# Shaping a nanobody against the helical face of a RelE/ParE toxin

The surface that this nanobody covers is mostly helical, a patch of hydrophobic side chains bordered by charged and polar ones. It belongs to the target, a bacterial RelE/ParE family toxin from a type II toxin-antitoxin system.

Target sequence: MKYKILRTDKAEEQLREIIFYIADDSGDIDIALGYLDKIETAINRLQEFPESGSVPRYSILKKQGYRVVIVERHLVFYKINEADKLVIIYAIVDGRREYRNLI

Starting nanobody sequence: QVQLVESGGGLVQPGGSLRLSCAASGFTISDYNMAWFRQAPGKEREGVSWLISSVGFTTYVDSVKDRFTISRHNANNTVYLQMNMLKPEDTAIYYCAASGRYSRFRSLEAVAYWGQGTQVTVSS

Predicted complex (target, then binder):
């Protein structure tokens, strides 16, 4: 059974900003695209394994129903809507920074 | 009804140029990863160039880098491949392809729609 993946406008913007930053910082668009591929691969795996993500470190996020996938230094926060068979990506953030107000 | 229609293929001498076009109908190309693949006789279909819609970046297989340019014209819903400095090893059927916006853009398995292909032959 496959779940559909939906992404909030915020999550899409956050991912784009991460990839643009990597391209600019590295000076190599292919490095940025390699990282994009890693994040998209991890997210797309949730179609078949929606419960494969981890429990968030902060209890408030756990209580709100978030799960997390870790891709190198970034965190992909999502929720599962079981009734509609949806995985909704809410945020993609740098895990080394204060991110609770970015979700 | 989704359709991808390639044109612009043909016979060209080494060092020559061709411009391939891929007219899309039934969907908006900016919502998809658009790509060109090619298949030479006796070989597997391989990726050539990609336009990744989520970030607006383009990338190329090393063998065509600096010779080929993928582009799009959104008003015409058309993707192009400008091929310069053509070599005999570029001889192949060229296919336009579309995959979902967030798919693994290099993957053959992720391609949702294929064109019928256009023949490019580079020969003396």
């Amino acid at each position: 059974m496959k779940y559909k993946i939906l992404r909030t406008d915020k999550a899409e913007e956050q991912l784009r900003e991460i990839i643009f930053y990597i391209a600019d910082d590295s000076g190599d668009i292919d490095i940025a695209l390699g990282y994009l591929d890693k994040i998209e691969t991890a997210i797309n795996r949730l179609q078949e394994f929606p419960e494969s993500g981890s429990v968030p470190r902060y209890s408030i996020l756990k209580k709100q129903g978030y799960r997390v996938v870790i891709v190198e230094r970034h965190l992909v926060f999502y929720k599962i809507n079981e009734a509609d068979k949806l995985v909704i990506i809410y945020a993609i953030v740098d895990g080394r920074r204060e991110y609770r107000n970015l979700i | 009804q989704v359709q991808l229609v390639e044109s612009g293929g043909g016979l060209v001498q080494p060092g020559g140029s061709l411009r391939l076009s891929c007219a899309a109908s039934g969907f908006t190309i900016s919502d998809y990863n658009m790509a060109w693949f090619r298949q030479a006789p006796g070989k597997e279909r391989e990726g050539v160039s990609w336009l990744i819609s989520s970030v607006g970046f383009t990338t190329y297989v090393d063998s065509v880098k600096d010779r080929f340019t993928i582009s799009r014209h959104n008003a015409n819903n058309t993707v192009y491949l400008q091929m310069n400095m053509l070599k005999p090893e570029d001889t192949a059927i060229y296919y336009c392809a579309a995959s979902g916006r967030y798919s693994r853009f290099r993957s053959l398995e992720a391609v949702a729609y294929w064109g019928q292909g256009t023949q490019v032959t580079v020969s003396s």

Residues are numbered sequentially along each chain, not by an antibody scheme. In the starting complex, binder residues I52, V55, F57 and T59 of the CDR2 loop cover the patch formed by target I19, F20, A23, I29, L33 and L36. Binder K65, in the framework, forms a salt bridge with target D30, while the CDR3 loop reaches target R7, E12 and N44.

All structures and binding outcomes here are predicted by computation rather than measured. Each trial makes a replacement in the incumbent, the best binder design so far.

## Trial 1: S54G

Following S54G in CDR2, predicted binding to the target is greatly reduced. Binder S54 only grazes target R16 and L36, yet the glycine variant has no reliable placement on the target. Such slight contacts do not explain the loss, although glycine may make the loop too flexible. The incumbent keeps S54.

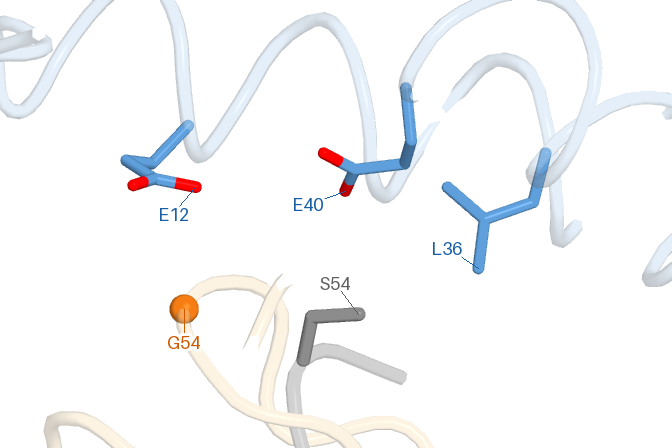
S54G beside target E12, L36 and E40, with the old side chain in gray, the new residue in orange and target residues in blue. In every panel, a dashed line is a polar contact in that particular model; only those that persist from model to model count as bonds in the text.

## Trial 2: T59I

The binder receives T59I in CDR2, and the predicted outcome is a steep decline in binding. Binder T59 hydrogen-bonds to target D30 and rests against L33. Isoleucine keeps the branched shape but lacks the hydroxyl, which may leave D30 facing a nonpolar group. The variant yields no convincing complex and is dropped.

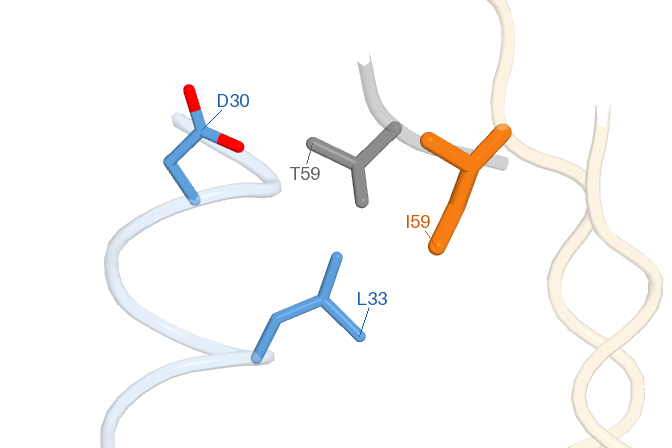
T59I beside target D30 and L33.

## Trial 3: F57I

As a variant of the incumbent, F57I is predicted to be a far weaker binder. The ring of binder F57, in CDR2, lies across target I19, F20, A23, I29 and L33. With isoleucine, the binding geometry becomes uncertain. Hydrophobicity alone seems insufficient, perhaps because a short, branched side chain cannot span this patch. F57 stays.

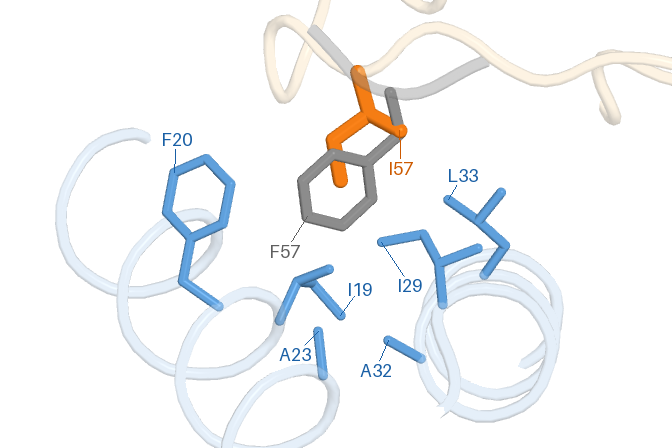
F57I among target I19, F20, A23, I29, A32 and L33.

## Trial 4: F57Q

Versus the incumbent, the F57Q variant is expected to be much the weaker binder. Glutamine offers a flexible chain and a polar amide where the ring meets nonpolar target residues, and no dependable complex emerges. Burying an amide without hydrogen-bond partners is costly, which plausibly compounds the loss of the ring. The incumbent is unchanged.

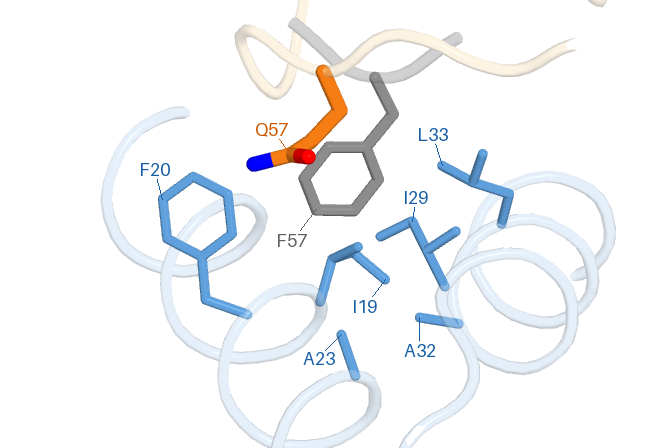
F57Q among target I19, F20, A23, I29, A32 and L33.

## Trial 5: R101W

The R101W variant, set against the incumbent, is a far weaker binder in the prediction. Binder R101, in CDR3, sits close to target R16, so removing its positive charge might seem helpful. The tryptophan variant, however, cannot be placed with confidence. The old contact does not explain this; the rigid ring may simply be too bulky. R101 is retained.

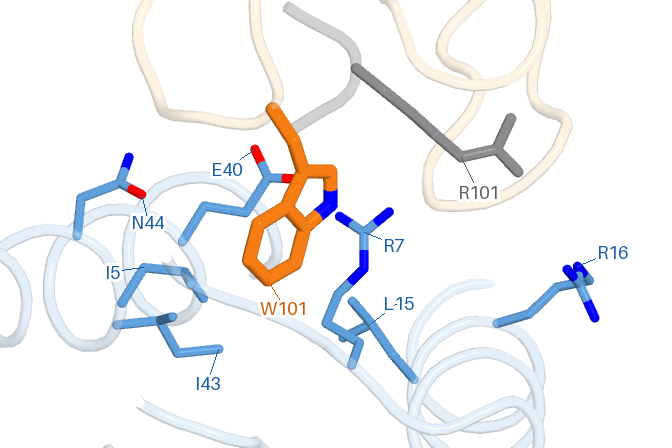
R101W with nearby target residues, including R7, L15, R16, E40 and N44.

## Trial 6: S54L

By the model's reckoning, the S54L variant is a far stronger binder than the incumbent. Where serine only brushes the surface, binder L54 packs against target L15, R16 and L36, and a backbone hydrogen bond links it to R16. Its neighbor, binder V55, exchanges contact with target L36 for contact with F20.

Leucine probably fills space that serine leaves open, extending the hydrophobic interface. Even target R16 suits such packing, because arginine has a hydrocarbon stem beneath its charged tip. The S54L design becomes the incumbent.

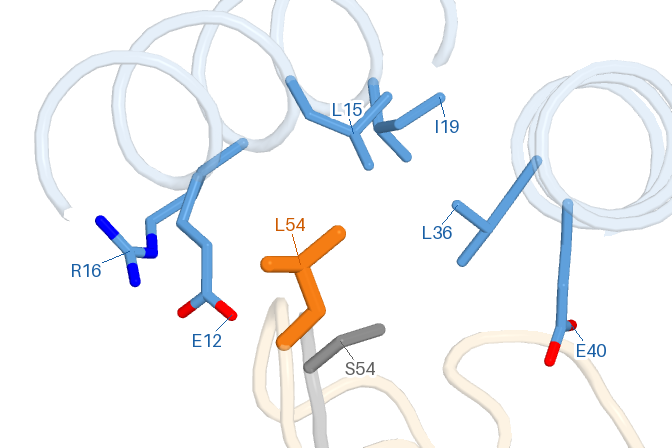
S54L among target E12, L15, R16, I19, L36 and E40.

## Trial 7: L54E

Following L54E, predicted binding is sharply reduced. The leucine's packing on target L15, R16 and L36 gives way to a complex with no well-defined arrangement. A carboxylate here would lie against nonpolar side chains and near target E12 and E40, so both burial of charge and repulsion may contribute. L54 stays.

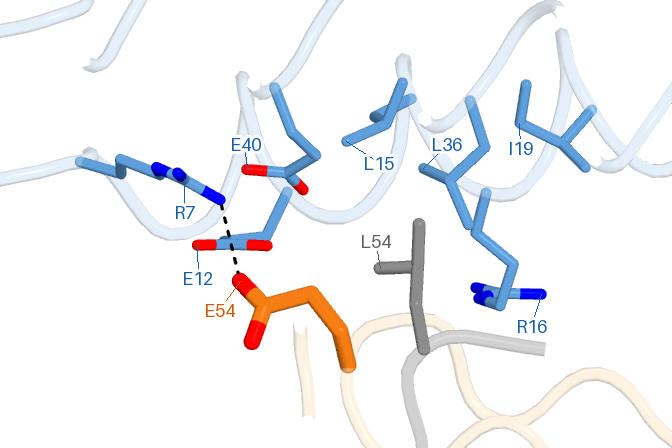
L54E among target R7, E12, L15, R16, I19, L36 and E40.

## Trial 8: L54R

The replacement L54R is made in the binder, and the computed outcome is a decline in binding. Arginine keeps the backbone hydrogen bond to target R16, forms salt bridges with E12 and E40, and packs against E40. It also gives up the leucine's hydrophobic contacts and approaches the like charge of target R7. Elsewhere, binder R106 gains a salt bridge with target D30, and binder Y102 loses its hydrogen bond to target E12.

The acidic neighbors may explain why arginine fares less badly than glutamate, but the new ion pairs apparently do not repay the losses. The incumbent keeps leucine.

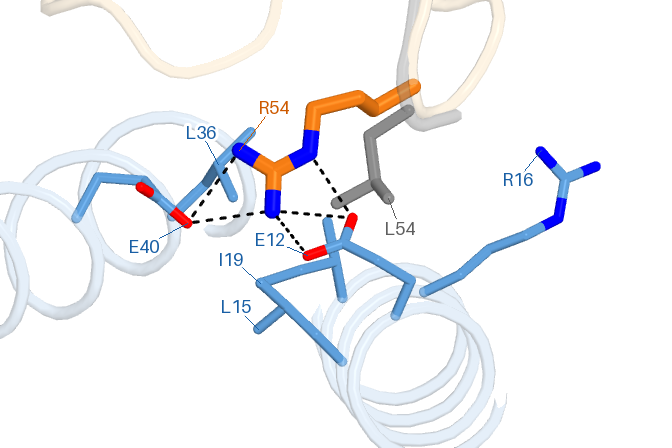
L54R among target E12, L15, R16, I19, L36 and E40.

## Trial 9: T59L

As a variant of the incumbent, T59L is modeled as a much weaker binder. Leucine still packs against target L33, but the threonine's hydrogen bond to D30 is gone. Together with T59I, this suggests that the position needs a small side chain with a hydroxyl more than it needs nonpolar bulk. T59 is retained.

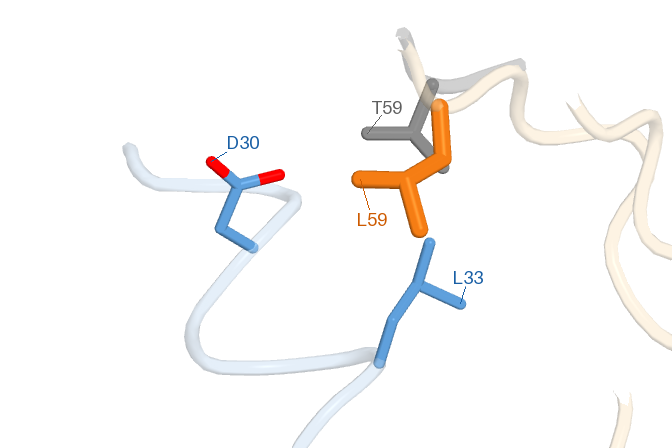
T59L beside target D30 and L33.

## Trial 10: Y102R

Versus the incumbent, the Y102R variant is predicted to bind far more weakly. Binder Y102, in CDR3, lies against target R7 and E12 and hydrogen-bonds to E12. The arginine variant finds no trustworthy position on the target. One possible cause is that its long side chain brings positive charge toward target R7. The incumbent stands.

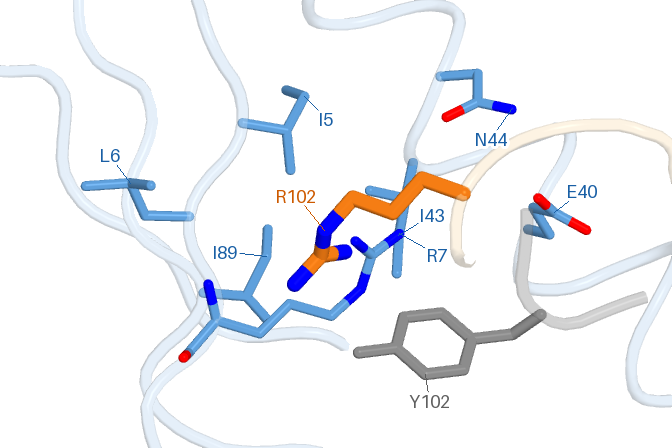
Y102R laid onto the earlier design's pose, with target residues including R7, E40, I43 and N44.

## Trial 11: Y102F

The Y102F variant, set against the incumbent, is computed to be a roughly equivalent binder. Phenylalanine keeps the packing on target R7 but loses both the packing and the hydrogen bond with E12. The tyrosine hydroxyl thus seems to contribute little, as is common when water can serve as an alternative partner. With no clear gain, the replacement is not carried forward.

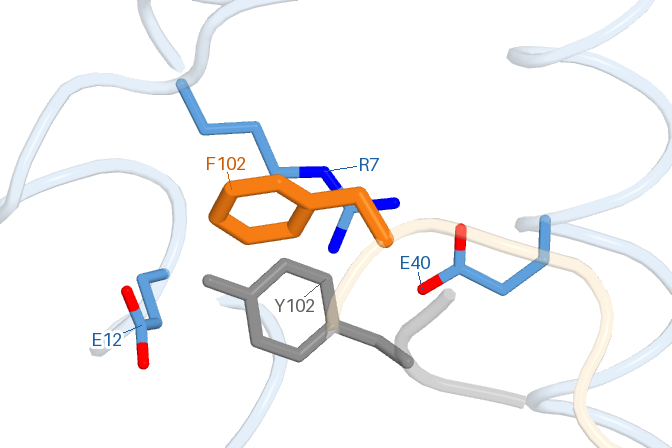
Y102F near target R7, E12 and E40, with the old binder laid onto the new pose.

## Trial 12: S103N

By the model's reckoning, the S103N variant is a weaker binder than the incumbent. Binder S103, in CDR3, makes only glancing contact with target E40, and asparagine does no more with N44. Binder R106 gains a salt bridge with target D37, while binder Y102 loses its hydrogen bond to target E12. Since Y102F suggests that bond is dispensable, the contacts leave the decline unexplained. S103 stays.

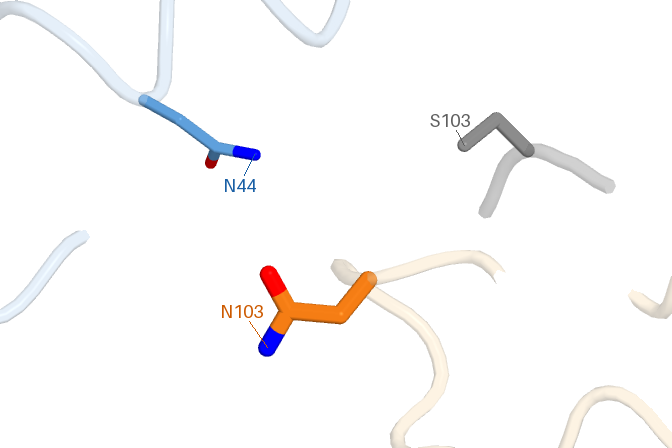
S103N near target N44, with the old binder laid onto the new pose.

## Trial 13: T58W

Following T58W in CDR2, modeled binding falls steeply. Binder T58 hardly meets target I29, yet the variant has no credible binding arrangement. Lost contact is an unlikely cause. The large ring may instead disturb the loop that positions binder F57 and T59 on either side of it. The replacement is discarded.

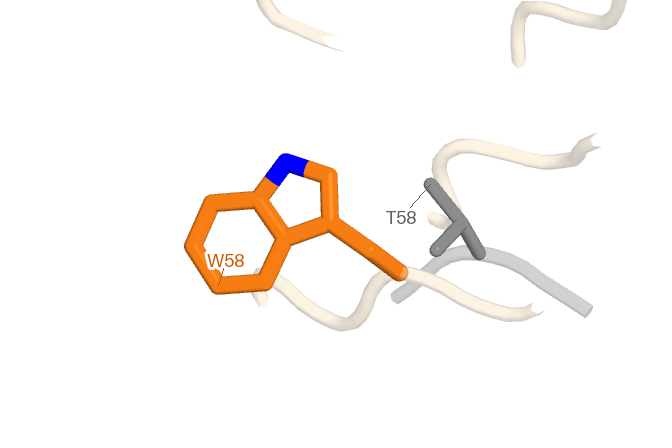
T58W, with no target residue close enough to be drawn.

## Trial 14: F57L

The binder receives F57L, and the predicted outcome is a decline in binding. Leucine preserves the ring's contacts with target F20, I29 and L33 but no longer reaches A23. Binder L54 also loses its packing on target R16 and L36. Leucine appears to be a partial substitute for the ring, and the fit here may affect how the rest of CDR2 sits. F57 remains.

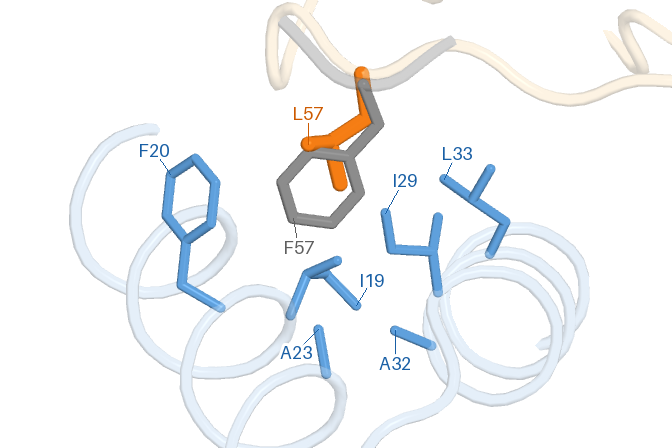
F57L among target I19, F20, A23, I29, A32 and L33.

## Trial 15: F57T

As a variant of the incumbent, F57T is expected to be a far weaker binder. Without the ring that covers target F20, A23, I29 and L33, the nanobody's placement is unresolved. Threonine branches close to the backbone, like isoleucine, and is smaller and more polar, so it probably leaves much of the patch uncovered. The incumbent is unchanged.

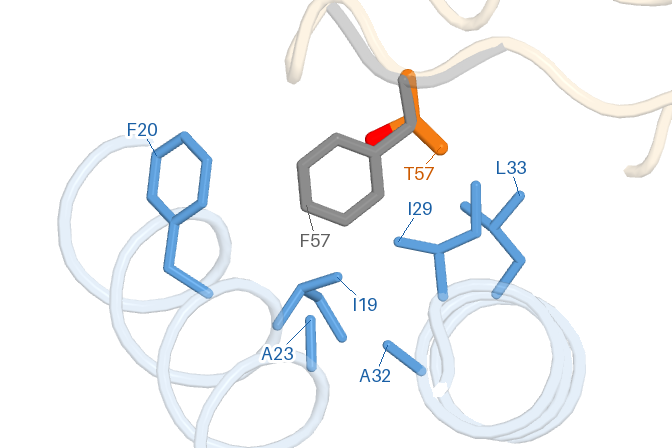
F57T laid onto the earlier design's pose, among target I19, F20, A23, I29, A32 and L33.

## Trial 16: Y102G

Versus the incumbent, the Y102G variant is predicted to be the stronger binder. The tyrosine's contacts with target R7 and E12 disappear, and binder G102 makes a backbone hydrogen bond to target N44, as tyrosine does in the starting design.

Glycine may let CDR3 settle more comfortably against the target. This reading fits the other replacements here: the hydroxyl is dispensable, and a long, charged side chain is poorly tolerated. Y102G is carried forward.

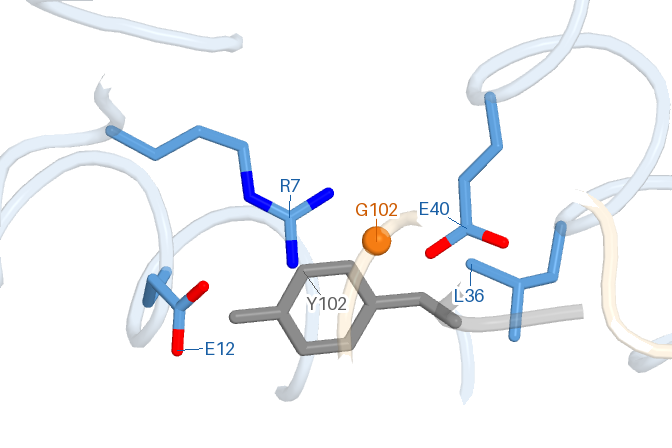
Y102G near target R7, E12, L36 and E40.

## The resulting design

The best design combines S54L and Y102G. It is predicted to bind far more strongly than the starting nanobody, and its interface is modeled with confidence.

Final sequence: QVQLVESGGGLVQPGGSLRLSCAASGFTISDYNMAWFRQAPGKEREGVSWLISLVGFTTYVDSVKDRFTISRHNANNTVYLQMNMLKPEDTAIYYCAASGRGSRFRSLEAVAYWGQGTQVTVSS

In this complex, binder R101 forms a salt bridge with target E12 while remaining near R16. Binder R104 forms a salt bridge with target D37 and both hydrogen-bonds to and packs against T41. Neither arginine's new contacts can be assigned to a particular replacement.

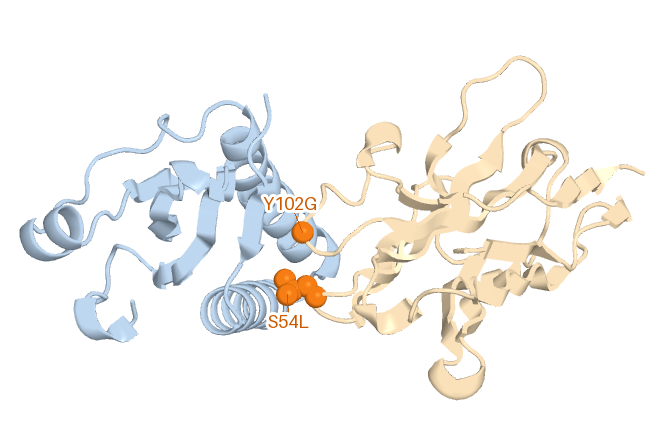
The whole final complex, with the target in pale blue, the binder in pale orange and the S54L and Y102G replacements as orange spheres.

## What this target wants from a binder

The predictions favor a hydrophobic CDR2 surface shaped to the toxin's helices. Binder position 54 does best with leucine against target L15, R16 and L36, and position 57 with a phenylalanine ring across target F20, A23, I29 and L33. Binder I52 and V55, which are not varied, complete this surface. At its edge, binder position 59 favors threonine, whose hydroxyl joins binder K65 in engaging target D30.

In CDR3, the predictions favor glycine at 102 and keeping R101 and S103, with binder R101 and the untested R104 meeting acidic target residues. They disfavor glycine or a charge at 54, smaller or polar substitutes at 57, larger nonpolar side chains at 59, tryptophan at 58 or 101, arginine at 102 and asparagine at 103.